# Substitutions in a minibinder against a GtrA family protein

The target is a GtrA family protein from Synechococcus sp. CBW1107: MPWFGFGEIRRFLLGGSLNTIIGSASIAVLQMISNNLLVSNVGGYIIGSISGYAIHSTYTFKTPRSKSTAKNYALIIGISYFVNLGALYSAYAMTGKALLSQAIAMGAYITVSFLLQARFAFPVNLRKSPKP

The starting design is a 94-residue minibinder: ELEKLLELLKEIIEAVESGDPKKAASLQFAANGEFTPFMRKKGKIMLEVYEADDDDEEKEELREEIEEEDEEEMFEIMEMFLEVLAAAIKQLKK

Predicted starting complex, target first:
Amino acid sequence: MPWFGFGEIRRFLLGGSLNTIIGSASIAVLQMISNNLLVSNVGGYIIGSISGYAIHSTYTFKTPRSKSTAKNYALIIGISYFVNLGALYSAYAMTGKALLSQAIAMGAYITVSFLLQARFAFPVNLRKSPKP
Amino acid sequence: ELEKLLELLKEIIEAVESGDPKKAASLQFAANGEFTPFMRKKGKIMLEVYEADDDDEEKEELREEIEEEDEEEMFEIMEMFLEVLAAAIKQLKK
């Protein structure tokens, strides 16, 4: 019935925070060695996607790992990235404030990625936890 | 294993603070590689704990203990990665 409960939201926020920090640390270390923003960001994003799948499949949604869940996760992260870009552009066009626009874009990314993951990557019928 | 992962993260912090980015990067790849076995162990525990979901009060208490342990471990890992990030940012500002 519901795609998620309070437990999934709480675990998503904690697991997501860890994943963001892993990705950011990876970007920073890669920037130190490469001195190249493209290399560091791409590398950090790849590392963050791998760790994000591990965290969200196991901890957040308690779903066994599979090729199907991994493929859908990758697709959802890609879609959520474009949502982030769209929200950033729109918010900046409307407000002219870069920091506010990035906050709005981050909120849109988090919301869309969570809803899509809960619905399509790790649907309730695959989870080992009690159904919400 | 959590202890091996935390030790690698400590070595990354030391390498970053000493200004050895090649060592820090190689240790970071090793630490990221240890994260996968750590998560595989948690997946095994998940399968064992939740496949016996028959509303036994003792099993519910076990699930709560495991979730608390998972959160404690995630906070420890997060703190160490934050230290890596902080050290790396400090070096990049030079």

The site combines a largely hydrophobic helical surface, including target Leu18, Ile22, Met32 and Tyr59, with basic patches at Arg10 and Arg11 and in the loops carrying Lys62, Arg65 and Lys128. The binder meets it mainly through helices 2 and 3. All structures and effects described here are model predictions, untested by experiment.

Each variant is built on and compared with the parent, the best design up to that point.

## Met78→His

With Met78→His, the predicted affinity of the binder for the target falls. In helix 3, Met78 lies against target Ser17, Leu18 and Ile21. Histidine hydrogen-bonds to Ser17 and keeps Leu18 but loses Ile21. Elsewhere, binder Glu67 loses its salt bridge to target Arg11, and binder Val84 leaves target Ala25. The new hydrogen bond seems poor compensation for a flexible, nonpolar side chain. The parent stays.

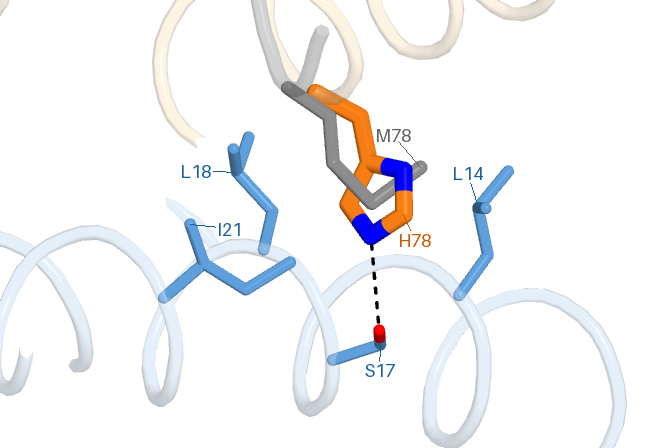
Met78→His near target Ser17, Leu18 and Ile21, with the old side chain in gray, the new one in orange and target residues in blue. Only one of the repeated predictions is pictured each time, with dashes for its possible hydrogen bonds; the discussion ignores those that don't recur across predictions.

## Thr36→Phe and Val84→Arg

The computed binding call for Thr36→Phe with Val84→Arg is a large loss. In the parent, Thr36 in helix 2 only grazes target Arg65, and Val84 in helix 3 rests on target Ala25. The variant has no reliably modelled complex. A bulky ring at 36 or a charge beside Ala25 could be responsible, and the pair is dropped.

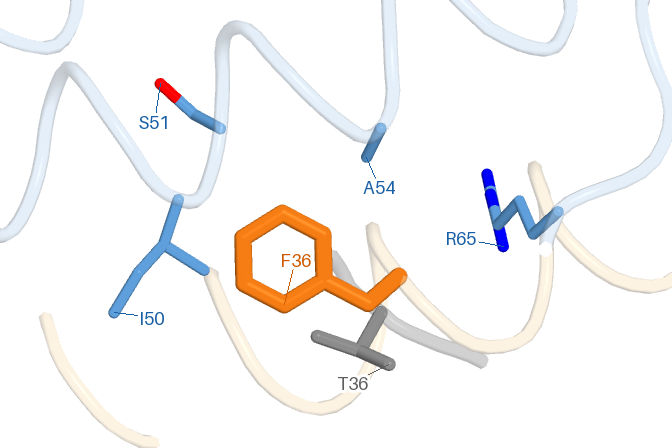
Thr36→Phe with target Ile50, Ser51, Ala54 and Arg65.

## Glu71→Asp and Met74→His

In silico, the affinity of the Glu71→Asp, Met74→His variant declines sharply relative to the parent. Both positions are in helix 3: Glu71 forms a salt bridge with target Arg10 and touches Leu14 and Tyr59, while Met74 meets target Leu18 and Tyr59. The variant's placement is uncertain. Aspartate may be too short for the bridge, or histidine too polar for the patch. Neither is kept.

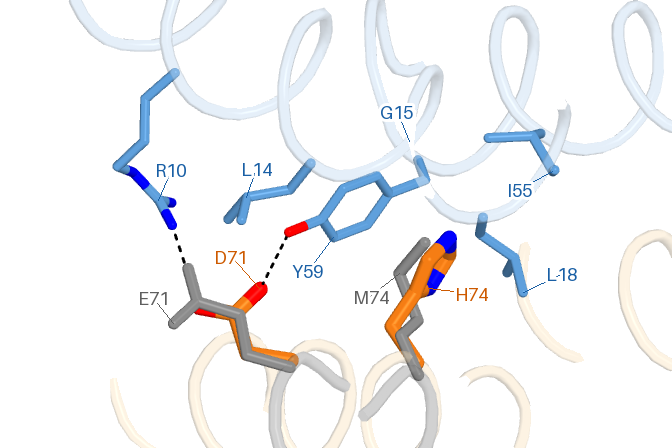
Glu71→Asp and Met74→His with target Arg10, Leu14, Leu18 and Tyr59.

## Met74→Phe

Taken alone, the Met74→Phe variant may well bind the target more tightly than the parent, according to the prediction. Phenylalanine touches the same target residues as methionine, Leu18 and Tyr59, so new partners do not explain the gain. A rigid, nonpolar ring plausibly fits better against the leucine and the aromatic tyrosine. This variant becomes the parent.

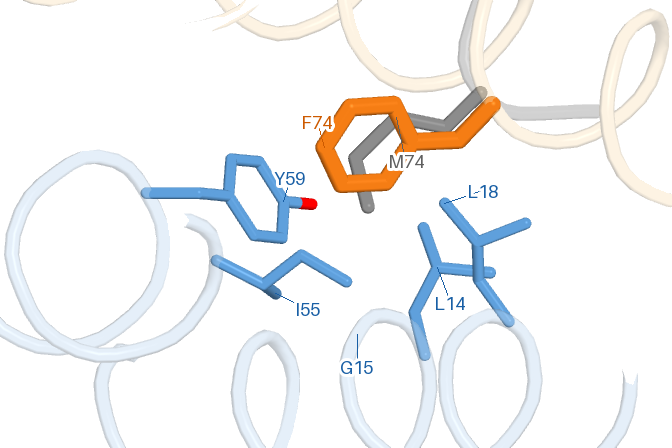
Met74→Phe with target Leu14, Gly15, Leu18, Ile55 and Tyr59.

## Gly43→Thr and Met46→Tyr

With Gly43→Thr and Met46→Tyr, both in helix 2, the modelled affinity falls. Gly43 hardly reaches target Thr58, whereas threonine hydrogen-bonds to it. Met46 spans target Thr58, Lys62, Thr63 and Pro64, and tyrosine retains only Thr58. Binder Tyr50 gains contact with target Pro130. Withdrawal from the Lys62 loop is a plausible cost, though the two substitutions cannot be separated here. The parent is unchanged.

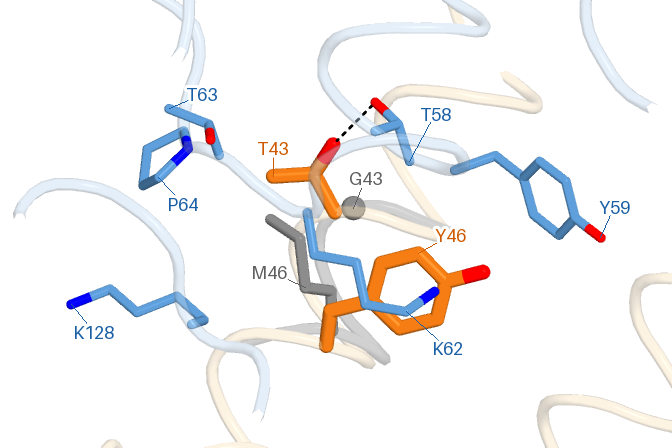
Gly43→Thr and Met46→Tyr with target Thr58, Lys62, Thr63 and Pro64.

## Phe35→Val and Glu67→Val

The predicted binding call for Phe35→Val with Glu67→Val is a heavy loss. Phe35 in helix 2 sits among target Leu18, Ile22, Ser51 and Ile55. Glu67 in helix 3 now lies along target Arg11 and forms a salt bridge with Lys62. No dependable binding geometry emerges for the variant. It gives up both hydrophobic bulk and a complementary charge, and either could matter. Both substitutions are discarded.

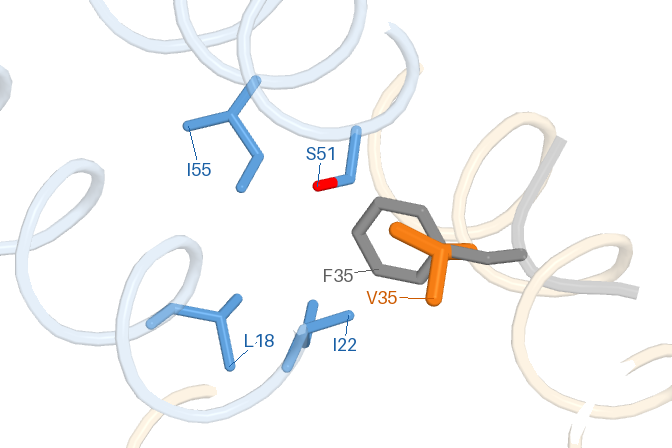
Phe35→Val with target Leu18, Ile22, Ser51 and Ile55.

## Thr36→Glu

In silico, the Thr36→Glu variant's affinity improves over the parent. Where threonine only brushes target Arg65, the longer, negatively charged glutamate forms a salt bridge with it. That pairing probably accounts for the gain, which comes despite binder Met46 losing contact with target Thr63. Glu36 joins Phe74 in the new parent.

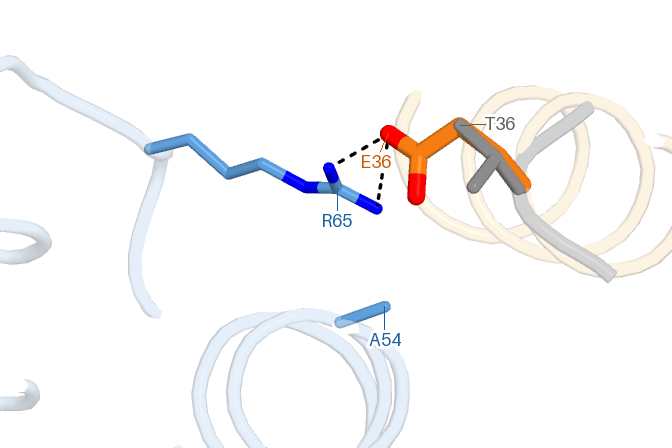
Thr36→Glu with target Ala54 and Arg65.

## Leu92→Val

On its own, the Leu92→Val variant may well bind less tightly than the parent, by the model's estimate. Near the end of helix 3, Leu92 lies against target Gln31 and Met32. Valine makes no lasting contact with the target. It is still hydrophobic, but shorter and branched closer to the backbone, so its shape probably suits this edge of the site less well. Leu92 stays.

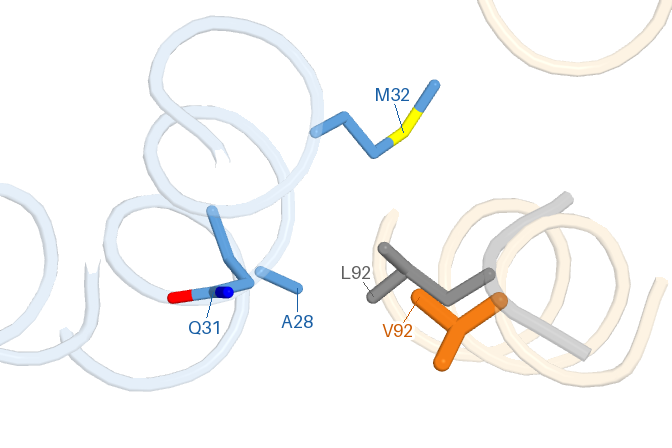
Leu92→Val with target Ala28, Gln31 and Met32.

## Gln28→Phe and Phe35→Ile

With Gln28→Phe and Phe35→Ile, the predicted affinity stays about where it was. In helix 2, Gln28 hydrogen-bonds to target Ser26 and touches Val29; phenylalanine lies against both, without the hydrogen bond. Ile35 keeps target Ile22 but gives up Leu18, Ser51 and Ile55.

Binder Pro21 and Lys22 lose their contacts with target Met32 and Ile33, respectively, and binder Arg40 is no longer near the similarly charged target Arg65. Gains and losses may cancel, or both substitutions may be nearly neutral. The parent is retained.

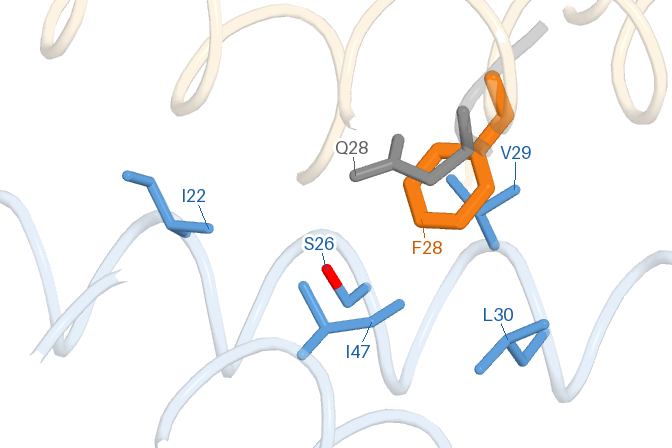
Gln28→Phe with target Ile22, Ser26, Val29 and Leu30.

## Gly43→Ser and Ile77→Pro

The computed binding call for Gly43→Ser with Ile77→Pro is a large loss. In the parent, Gly43 skims target Thr58 and Ile77 touches target Leu18. The variant cannot be placed with confidence. Proline lacks the backbone NH needed for helical hydrogen bonding and may distort helix 3, making it the likelier cause, although neither substitution is tried alone. The pair is set aside.

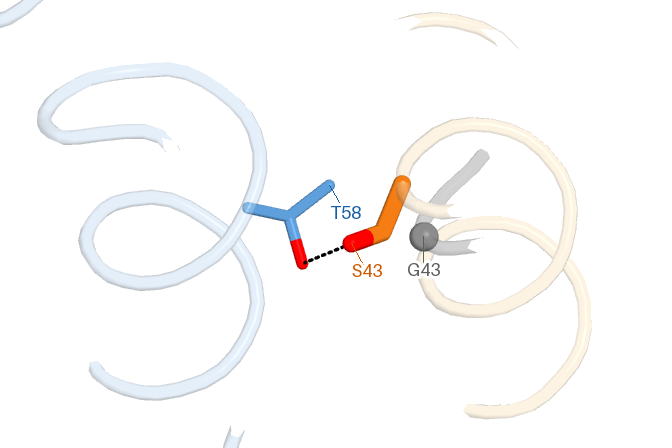
Gly43→Ser with target Thr58.

## Tyr50→Phe

In silico, the Tyr50→Phe variant's affinity is on par with the parent. Tyr50 in helix 2 contacts target Lys62, Lys128, Ser129 and Pro130. Without the hydroxyl, the ring keeps only the lysines. Binder Met46 regains target Thr63, and binder Leu47 trades target Lys128 for Pro64. The hydroxyl appears dispensable while a ring still lies against the lysine side chains. The parent keeps Tyr50.

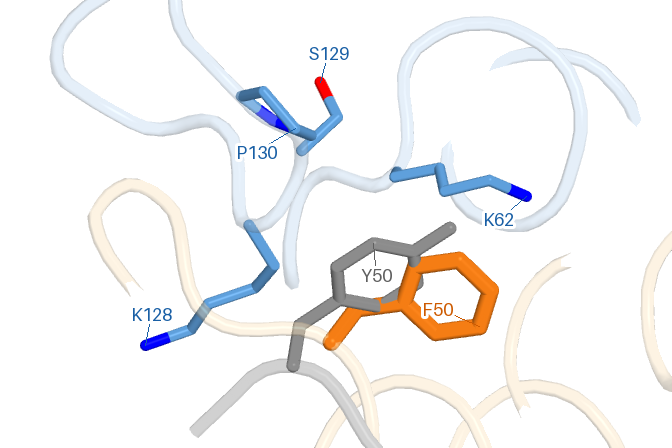
Tyr50→Phe with target Lys62, Lys128, Ser129 and Pro130.

## Met46→Ser

Taken alone, the Met46→Ser variant may well bind far less tightly than the parent, as modelled. Methionine rests against target Thr58, Lys62 and Pro64, and serine replaces this with a hydrogen bond to Lys62. Binder Met39 also loses target Thr58, while binder Leu47 picks up target Pro64. As the tyrosine variant also suggests, this spot seems to suit a long, flexible, nonpolar chain that can follow the loop. Met46 stays.

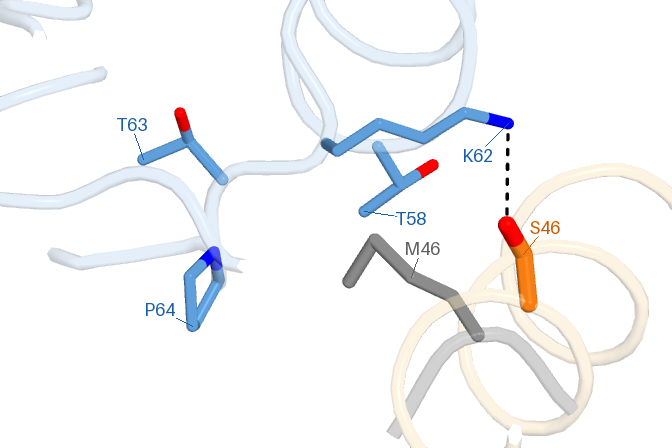
Met46→Ser with target Thr58, Lys62, Thr63 and Pro64.

## Gly43→Ala

With Gly43→Ala, the computed affinity is essentially unchanged. The added methyl group meets target Thr58, which glycine scarcely touches. Binder Met46 and Leu47 gain target Thr63 and Pro64, respectively, and binder Glu51 makes a backbone-to-backbone hydrogen bond with target Lys128. There is apparently room for a small side chain, but the extra contacts bring no clear benefit. The parent keeps Gly43.

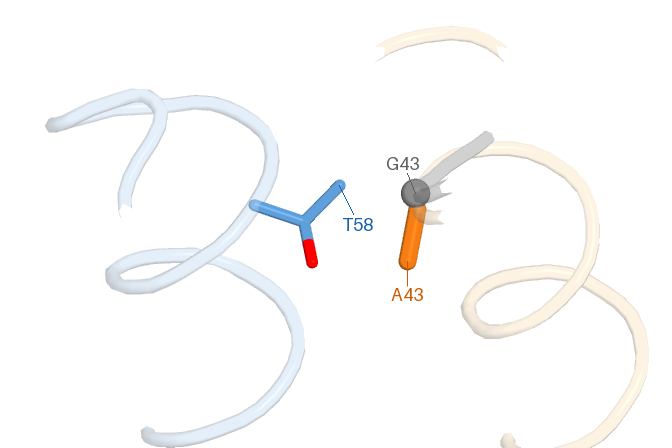
Gly43→Ala with target Thr58.

## Asn32→Gly

The predicted binding call for Asn32→Gly is no real change. Asn32 in helix 2 touches target Ile47, and glycine has no persistent target partner. Binder Pro21, Lys22 and Phe35 lose target Met32, Ile33 and Leu18, respectively, while binder Met46 gains target Thr63. The polar amide probably contributes little against isoleucine. The substitution is not carried forward.

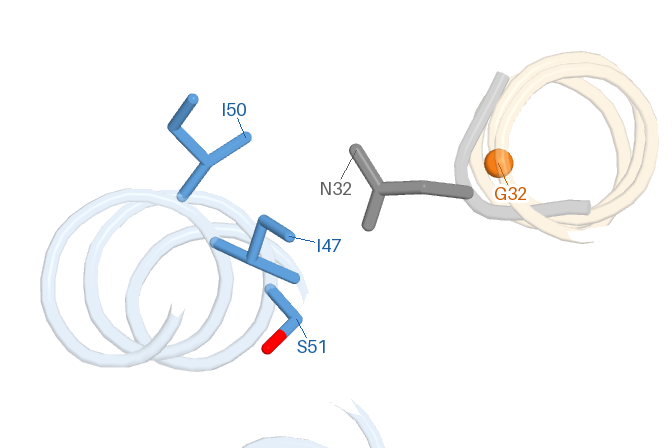
Asn32→Gly with target Ile47, Ile50 and Ser51.

## Glu36→Arg and Leu92→Tyr

In silico, the affinity of the Glu36→Arg, Leu92→Tyr variant declines relative to the parent. Arginine replaces the salt bridge to target Arg65 with a positive charge beside it. Tyrosine, like valine earlier, fails to hold leucine's contacts with target Gln31 and Met32, so greater length alone seems insufficient. Charge repulsion and lost packing could both contribute. The parent stands.

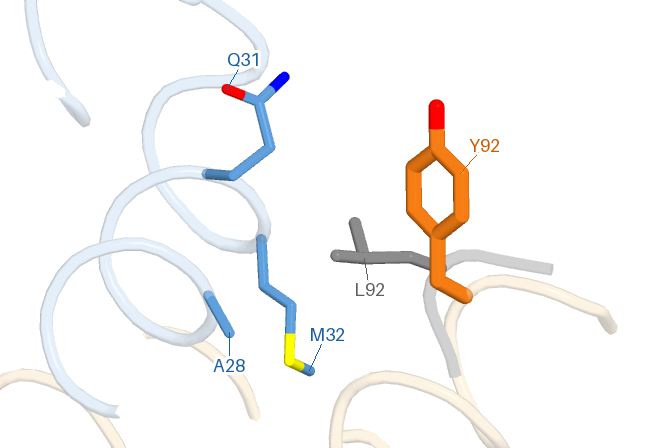
Leu92→Tyr with target Ala28, Gln31 and Met32.

## Gln28→Phe and Leu82→Ser

Taken together, Gln28→Phe and Leu82→Ser may well give tighter binding than the parent, according to the prediction. Phe28 gives up glutamine's hydrogen bond to target Ser26 and lies across Ala25, Ser26 and Val29. In helix 3, Ser82 nearly loses the contact that leucine makes with target Ile21. Binder Pro21, Lys22 and Asn32 lose target Met32, Ile33 and Ile47, respectively.

A ring covering this mostly nonpolar surface could explain the gain. However, Phe28 brings no net change when paired with Ile35, and neither substitution here is isolated, so the credit belongs to the pair. Both are kept.

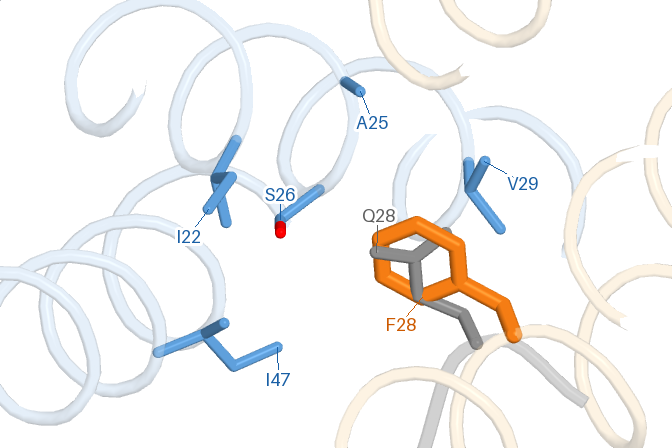
Gln28→Phe with target Ala25, Ser26 and Val29.

## The final design

The best design overall carries Gln28→Phe, Thr36→Glu, Met74→Phe and Leu82→Ser. Its interface is modelled with confidence, and it is predicted to bind far better than the starting design.

Its sequence is: ELEKLLELLKEIIEAVESGDPKKAASLFFAANGEFEPFMRKKGKIMLEVYEADDDDEEKEELREEIEEEDEEEFFEIMEMFSEVLAAAIKQLKK

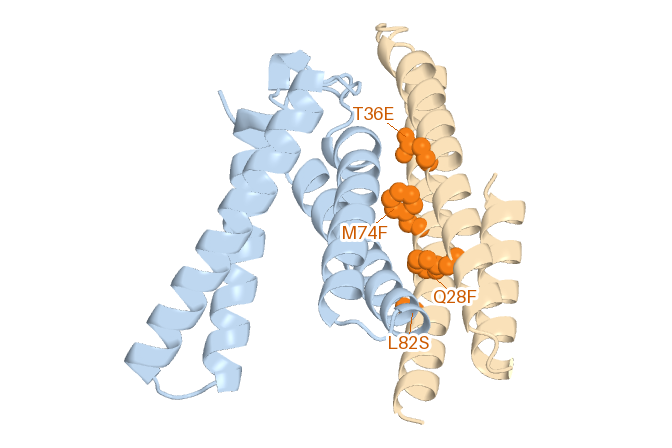
The final complex, with the target in pale blue, the binder in pale orange and side chains that differ from the start as orange spheres.

## What this target wants from a binder

The predictions favor nonpolar side chains along the target's helices. Single substitutions support phenylalanine at binder position 74 against target Leu18 and Tyr59, methionine at 78 against Leu18 and Ile21, and leucine at 92 against Gln31 and Met32. Phe28 over target Val29 is supported only together with Ser82. Phe35 reaches into the hydrophobic center, though isoleucine is tolerated there alongside Phe28.

At the basic edges, the predictions favor glutamate at binder position 36 facing target Arg65, and methionine at 46 along Thr58 and the Lys62 loop. Binder Glu67 and Glu71, which pair with target Lys62 and Arg10, look worth keeping, although each is changed only in a double substitution. Binder position 50 accepts tyrosine or phenylalanine, 43 accepts glycine or alanine, and 32 can lose its side chain.

The predictions disfavor trading nonpolar packing for a hydrogen bond at binder position 46 or 78, and shortening Leu92. On the weaker evidence of paired substitutions, they also argue against proline within helix 3 and a positive charge at 36.